Side-chain edits in a nanobody designed against an MmcQ/YjbR family protein

The starting design was a nanobody (VHH) modelled against strands and loops of the MmcQ/YjbR family DNA-binding protein from Oenococcus oeni.

Target: MTNISLKSRIEHFQDFGNHLPHAKVYYREDWETLYFDLAGKMFGVMSLNAADNATVTLKGQPEANATLCEMYRDISAGYHMNKKHWIFIKLSTDELSDQEIEKMIENSYSLVFSNLSLSIRKSFAKVK

Starting design: QVKLEESGGGLVQAGGSLRLSCAASGSLRGIMLLGWFRQAPGKEREFVADIMTIGGETYYADSVKGRFTIYRDNYKNTVYLQMNSLKPEDTAVYYCNAYNPSKREDYWGQGTQVTVSS

Predicted starting complex, target first:
């Protein structure tokens, strides 16, 4: 994958995350990464720079994460954080389509959403 | 460049408590996680606990959850690991770690020995 195509992919996933309800995806200078934010909670981080080692880090259920790591060379478990709940996806991947990664972003969003306080979740349900 | 210096290791009886400290100096730019790993003789280095430098979210290995607590003093750039209900299997060299996700780089302290006697 070229750096131009990889840059377009990064921009696409940033835009995709920004269109999830009440989510924002923005650059954090202090971490030097794009940060996927839902009500102050992280549901992902993504490389800004279009390089071969660019990744997106997403939350998932432990059993699903284990299956994904087994199925794809370009998905790995981290050793930081509770590694069962987080995967790294190589963004230069030819194994995974954009649509497959979008589903993983949506799943990470949903897991974080389900752990928000009831009052926050109710406030989101009232807004269309 | 971040530099990490551990202290607080020692010998303690099973069931006892110990607090490790890690002083971080230099630049924390790009550092998302500060935390602790440990390595017992003949074993691989393993994750113990992390804390995010922004927001303060914490993560624990299953083997230490409920017994160990990680926390920060942001003013001093110091990370602590409070270890309670210690077991002989907690005996290891404990390493402070800083993680830069953008570079995918780890920075390590020198390690501090924790020995838990039965």
């Amino acid at each position: 994958m070229t750096n131009i195509s990889l840059k377009s992919r990064i921009e696409h996933f940033q835009d995709f995350g920004n269109h999830l309800p009440h989510a924002k995806v923005y650059y954090r200078e202090d971490w030097e990464t794009l940060y996927f934010d839902l009500a102050g909670k992280m549901f992902g981080v993504m490389s800004l720079n279009a390089a071969d080692n660019a990744t997106v880090t997403l939350k998932g259920q432990p059993e699903a994460n284990a299956t994904l790591c087994e199925m794809y060379r370009d998905i790995s478990a981290g050793y930081h954080m509770n590694k069962k709940h987080w995967i790294f996806i190589k963004l230069s991947t030819d194994e995974l389509s954009d649509q497959e990664i979008e589903k993983m972003i949506e799943n990470s969003y949903s897991l974080v959403f389900s752990n928000l306080s009831l009052s926050i979740r109710k406030s989101f349900a009232k807004v269309k | 460049q971040v530099k990490l210096e551990e202290s607080g290791g020692g010998l303690v009886q099973a069931g006892g408590s110990l607090r490790l400290s890690c002083a971080a100096s230099g630049s924390l730019r790009g550092i998302m996680l500060l935390g602790w790993f440990r390595q017992a003789p003949g074993k691989e280095r393993e994750f113990v606990a992390d804390i995010m430098t922004i927001g303060g979210e914490t993560y624990y290995a299953d083997s230490v959850k409920g017994r160990f607590t990680i926390y920060r003093d942001n003013y001093k750039n110091t990370v602590y690991l409070q270890m309670n209900s210690l077991k002989p299997e907690d005996t290891a060299v404990y390493y402070c770690n800083a993680y830069n996700p953008s570079k995918r780089e780890d920075y390590w302290g020198q390690g501090t020995q924790v020995t838990v006697s039965s």

Numbering is sequential along each chain, and residues belong to the binder unless marked as the target's. CDR1 and CDR2 gathered around the target's 29–32 loop, where Trp31 sits among acidic residues. Framework Phe37 and Phe47 lay against a second target loop, carrying Tyr79, His80 and Met81. CDR3 reached both loops and target Phe88. All structures and binding outcomes here are computational predictions, and none was measured. Each candidate was built on the best design so far, the incumbent, and compared with it.

1. The CDR3 edits p.Tyr99Phe and p.Lys103Arg left the ranking essentially unchanged and were not retained. Phe99 stayed against target His80 and also reached target Phe88, suggesting that the tyrosine hydroxyl was dispensable. Lys103 had lacked a stable partner, and arginine only grazed target Asn53.

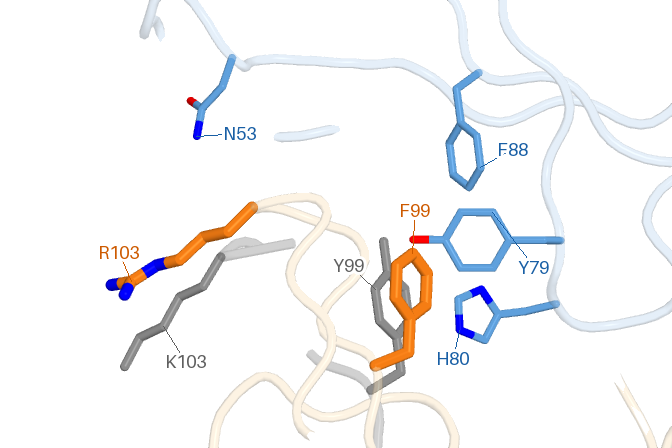
Edits p.Tyr99Phe and p.Lys103Arg (old side chains gray, new orange) with target Asn53, His80 and Phe88 (blue). In every panel, a dashed line is a polar contact in that particular model; a bond that most other predictions lack is treated as absent in the text.

2. With p.Met52Leu and p.Tyr99Phe, the candidate ranked better and became the incumbent. In CDR2, Met52 had touched target Trp31 and Met42, whereas Leu52 kept only the tryptophan in this model. Phe99 again added target Phe88. Since that edit had brought no gain in candidate 1, the less flexible leucine was the likelier contributor, although it was not tested alone.

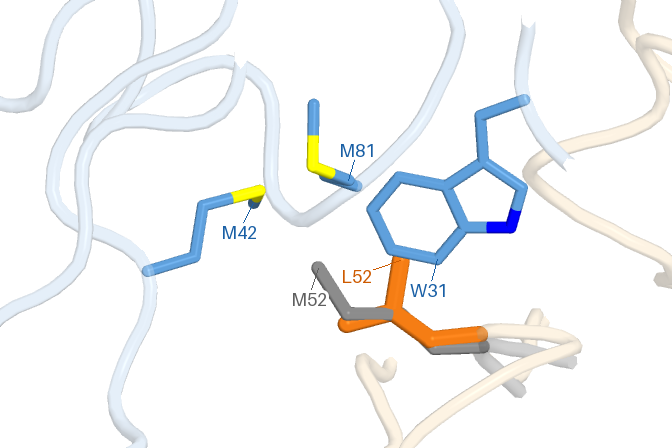
Edit p.Met52Leu with target Trp31, Met42 and Met81.

3. Together, p.Ile54Tyr, p.Tyr59Ser and p.Asp106Ser were predicted to improve binding and were carried forward. Like isoleucine, CDR2 Tyr54 rested on target Arg28 and Trp31, but it exchanged target Asp30 for Tyr35, a cationic and aromatic setting that plausibly suited a ring. Position 59 traded packing on target Met81 for a hydrogen bond to target Asn82, while CDR3 Ser106 preserved the bond to target His80. Individual contributions could not be separated.

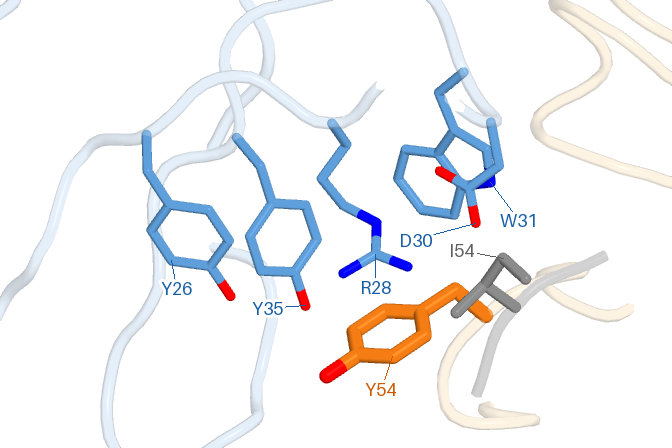
Edit p.Ile54Tyr with target Arg28, Trp31 and Tyr35.

4. The CDR1 pair p.Arg29Gly and p.Gly30Ser ranked far worse. Arg29 had formed a salt bridge with target Glu32, and Gly30 a main-chain hydrogen bond with target Asp30. Both disappeared as Ser30 settled against target Trp31 and Glu32. New hydrogen bonds from Ile31 and Asn100 to target Trp31 apparently did not compensate.

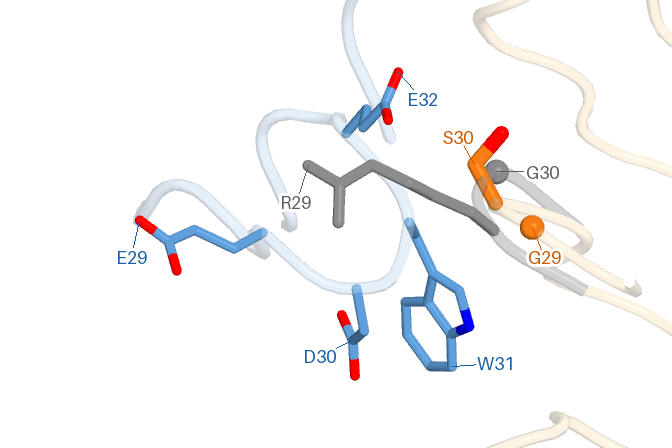
Edits p.Arg29Gly and p.Gly30Ser with target Asp30, Trp31 and Glu32.

5. The CDR2 edits p.Thr53Ser and p.Tyr54Phe were computed to be highly unfavorable. Ser53 retained threonine's hydrogen bond to target Trp31, but Phe54 lost target Tyr35 and only skimmed target Arg28, Asp30 and Trp31. The tyrosine hydroxyl, the threonine methyl or both may have helped seat this loop.

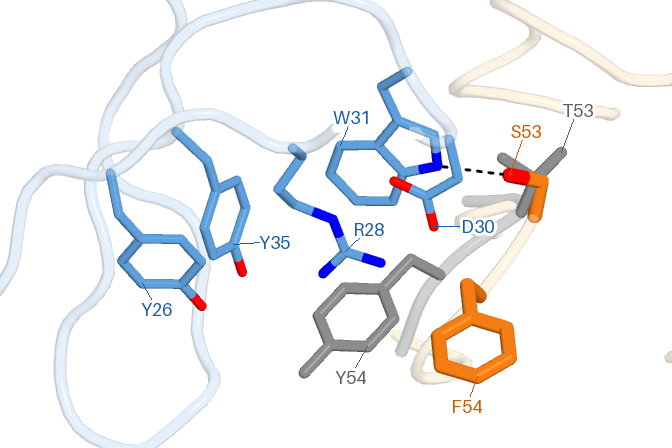
Edits p.Thr53Ser and p.Tyr54Phe with target Arg28, Trp31 and Tyr35.

6. A candidate carrying p.Ser102Gly and p.Arg104Asp in CDR3 was predicted to bind much more weakly. Ser102 had hydrogen-bonded to the backbone of target Glu32, while Arg104 had bonded to target Ser76 and lain against target Phe88. Neither replacement held a lasting contact. Aspartate probably lacked the reach that lets arginine cover an aromatic ring.

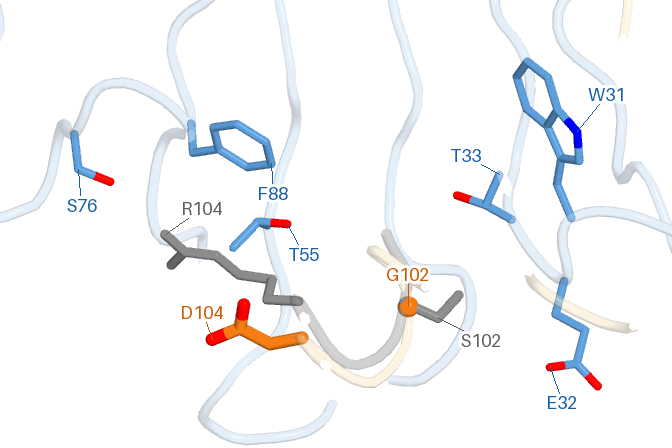
Edits p.Ser102Gly and p.Arg104Asp with target Glu32, Ser76 and Phe88.

7. The combination of p.Arg29Asp, p.Tyr54Ile and p.Phe99Ile, spanning all three CDRs, was far inferior by the score. The binder could not be placed reliably, so its new contacts were unknown. In the incumbent's pose, Asp29 would face the like-charged target Glu32, and rings would be missing beside target Trp31 and His80.

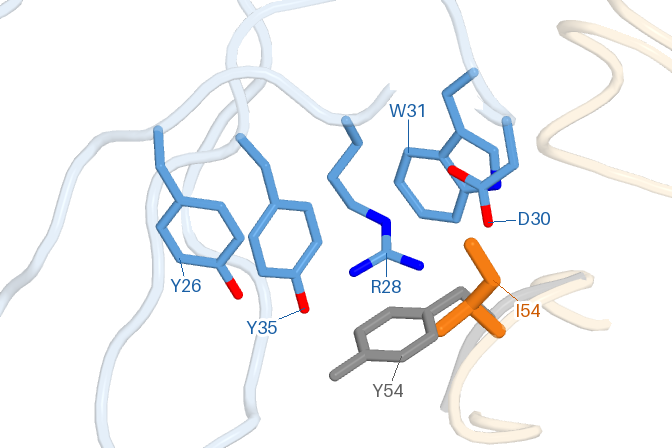
Edit p.Tyr54Ile, laid onto the earlier design's pose, with target Arg28, Trp31 and Tyr35.

8. Introducing p.Met32Glu and p.Arg104His was predicted to impair binding. CDR1 Met32 had occupied a nonpolar patch formed by target Trp31, Met42, Val45 and Met81. The binder now adopted a different pose, with Glu32 hydrogen-bonded to target Thr55 and Thr57 and resting on target Phe88, perhaps because burying a charge in the original patch was costly. His104 lost arginine's contact with that ring and merely brushed target Arg73 and Ser76.

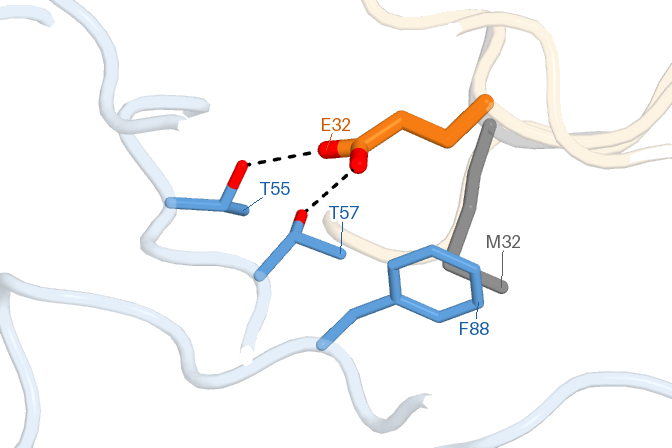
Edit p.Met32Glu, with the old binder laid onto the new pose, beside target Thr55, Thr57 and Phe88.

9. With p.Gly30Arg and p.Thr53Ile, the design ranked far worse. Arg30 gained a salt bridge to target Glu32, but Arg29 lost its own, and the glycine's backbone bond to target Asp30 vanished. Ile53, having no hydroxyl, gave up the bond to target Trp31. The salt bridge thus seemed merely relocated, while useful hydrogen bonds were lost.

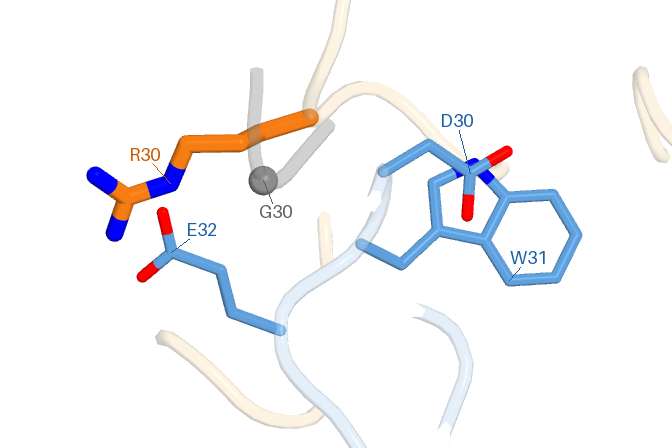
Edit p.Gly30Arg with target Asp30, Trp31 and Glu32.

10. The edits p.Met32Ser and p.Tyr54Leu were computed to be strongly unfavorable. No dependable binding arrangement emerged. Both original side chains had leaned on target Trp31, so shortening one and removing the other's ring may have left too little packing around it.

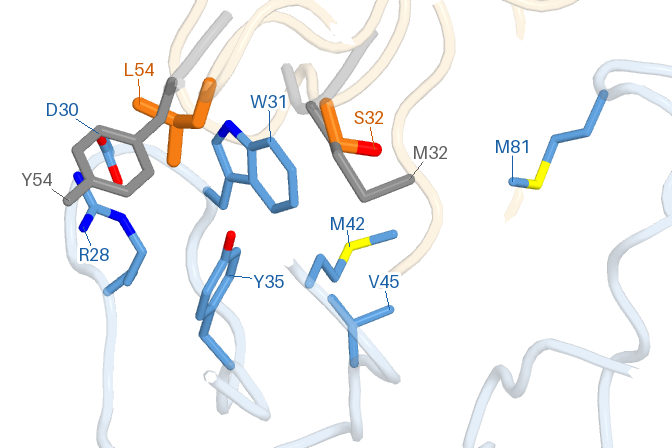
Edits p.Met32Ser and p.Tyr54Leu with target Trp31, Tyr35, Met42 and Val45.

11. Pairing p.Ser102Gly with p.Ser106Glu gave a candidate inferior by the score. Gly102 lost the hydrogen bond to the backbone of target Glu32 and scarcely reached target Thr33. Glu106 kept the bond to target His80 and added packing there. The contacts pointed toward the missing Ser102, though a cost from the added charge could not be excluded.

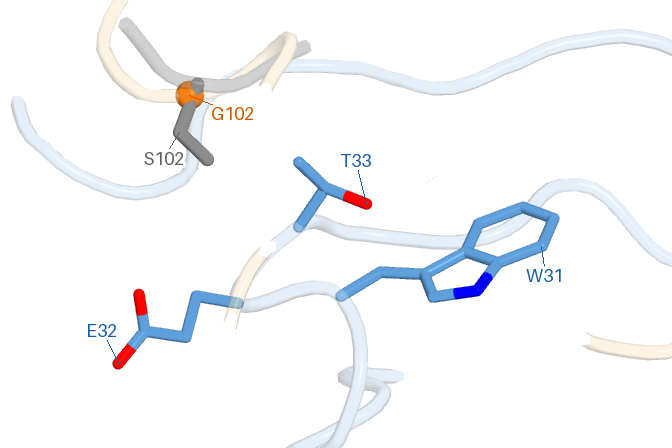
Edit p.Ser102Gly with target Trp31, Glu32 and Thr33.

12. The candidate with p.Leu52Val and p.Arg104Leu was predicted to bind far more weakly. Its placement was too uncertain to assign contacts. Valine may have fallen short of target Trp31 and Met42, which Leu52 touched in the incumbent, and Leu104 could not have reproduced arginine's side-chain hydrogen bonding near target Ser76.

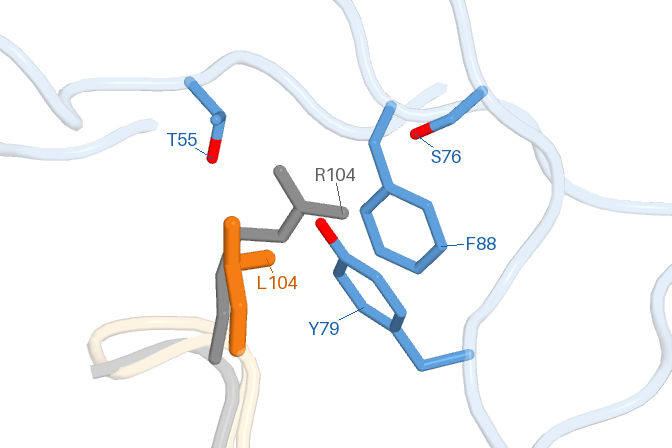
Edit p.Arg104Leu with target Thr55, Ser76 and Phe88.

13. The CDR3 edits p.Phe99Thr and p.Pro101Ile produced a candidate superior by the score, which became the incumbent. Thr99 surrendered the ring's packing on target His80, Met81 and Phe88, keeping only a glancing contact with the histidine. However, where Pro101 had hardly met target Thr33 and Val45, Ile101 pressed against target Thr57, Met81 and Phe88. Its larger nonpolar side chain plausibly outweighed the loss.

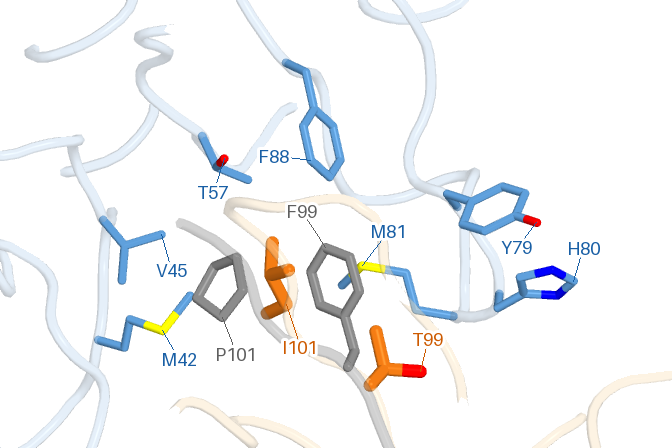
Edits p.Phe99Thr and p.Pro101Ile with target Thr57, His80, Met81 and Phe88.

14. After p.Thr99Phe and p.Ser106Leu, the nanobody was predicted to bind more tightly, and both edits were kept. The restored Phe99 met target Phe88. Leu106 covered target Tyr79 as well as His80, which serine had already touched, while Ile101 now lay on target Thr33 and Val45. Extra nonpolar surface against the target's rings probably helped, suggesting that threonine had not driven the preceding gain.

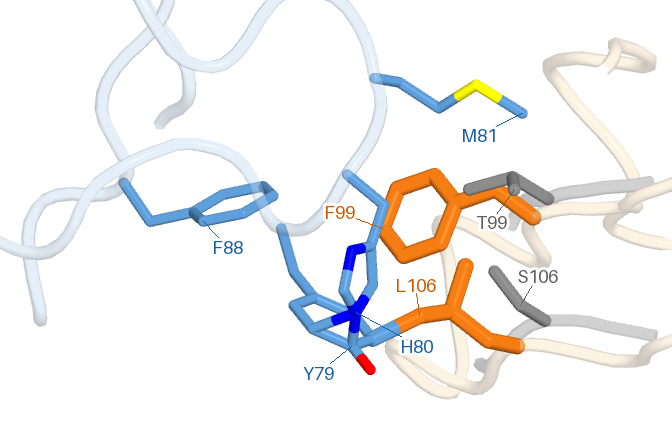
Edits p.Thr99Phe and p.Ser106Leu with target Tyr79, His80 and Phe88.

15. Combining p.Met32Gln and p.Arg104Asp was predicted to impair binding severely. Gln32 stayed against target Trp31 and bonded to its backbone, but lost methionine's contact with target Val45. Asp104 left target Phe88 and barely reached target His80. As in candidate 6, aspartate here accompanied a large decline, although the polar glutamine may have shared responsibility.

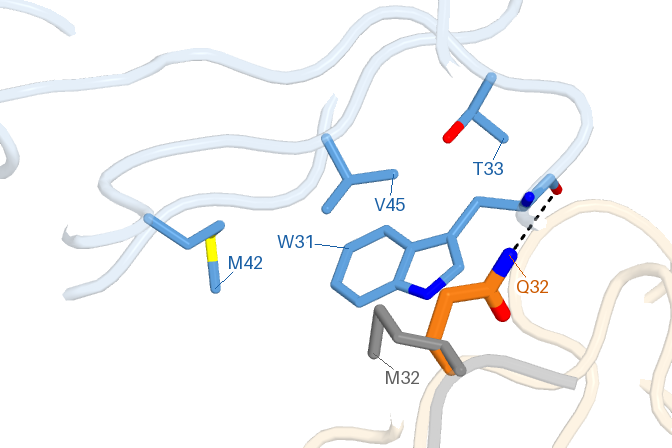
Edit p.Met32Gln with target Trp31, Met42 and Val45.

16. The edits p.Ile101Pro and p.Leu106Asp, both restoring starting residues, ranked worse. Proline had no consistent partner where isoleucine had met target Thr33 and Val45. Asp106 hydrogen-bonded to target Tyr79 and His80, but kept leucine's packing only on the tyrosine. Even with further hydrogen bonds from Asp50 and Asn97, polar contacts appeared not to replace the nonpolar ones.

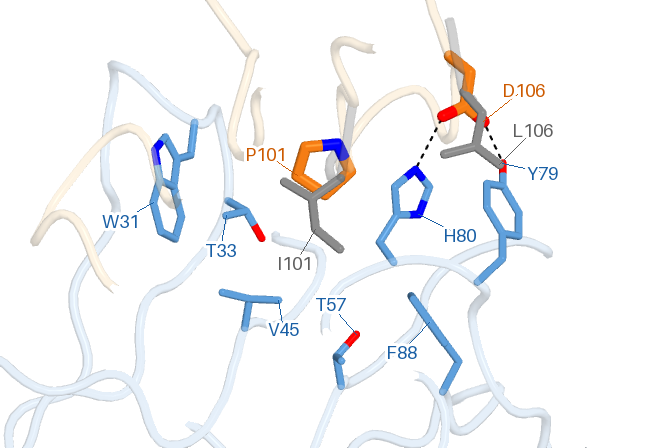
Edits p.Ile101Pro and p.Leu106Asp with target Thr33, Val45, Tyr79 and His80.

Candidate 14 was the best overall, ranking far better than the start, with a confidently predicted interface. It carried p.Met52Leu, p.Ile54Tyr, p.Tyr59Ser, p.Tyr99Phe, p.Pro101Ile and p.Asp106Leu.

Final design: QVKLEESGGGLVQAGGSLRLSCAASGSLRGIMLLGWFRQAPGKEREFVADILTYGGETSYADSVKGRFTIYRDNYKNTVYLQMNSLKPEDTAVYYCNAFNISKRELYWGQGTQVTVSS

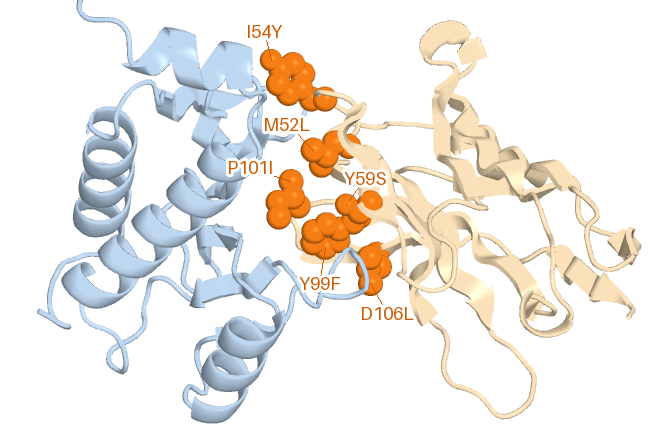
The final complex, with the target pale blue, the binder pale orange and side chains differing from the start as orange spheres.

Because edits came in groups, preferences at single positions remained inferences. The predictions favored surrounding target Trp31 with nonpolar Met32 and Leu52, aromatic Tyr54 and a hydrogen bond from Thr53. The target's adjoining acidic residues were suited by a positive charge at binder position 29, a backbone-bonding glycine at 30 and a serine hydroxyl at 102. In CDR3, the predictions favored hydrophobic Ile101 against target Thr33 and Val45, Leu106 against target Tyr79 and His80, and Phe99 with the long Arg104 against target Phe88. Leu33, Phe37 and Phe47, never edited, completed the packing on target His80 and Met81. The predictions disfavored combinations that made position 32 polar, shortened Leu52, replaced Arg29, Gly30, Thr53, Tyr54, Ser102 or Arg104, or traded CDR3's nonpolar packing for extra hydrogen bonds.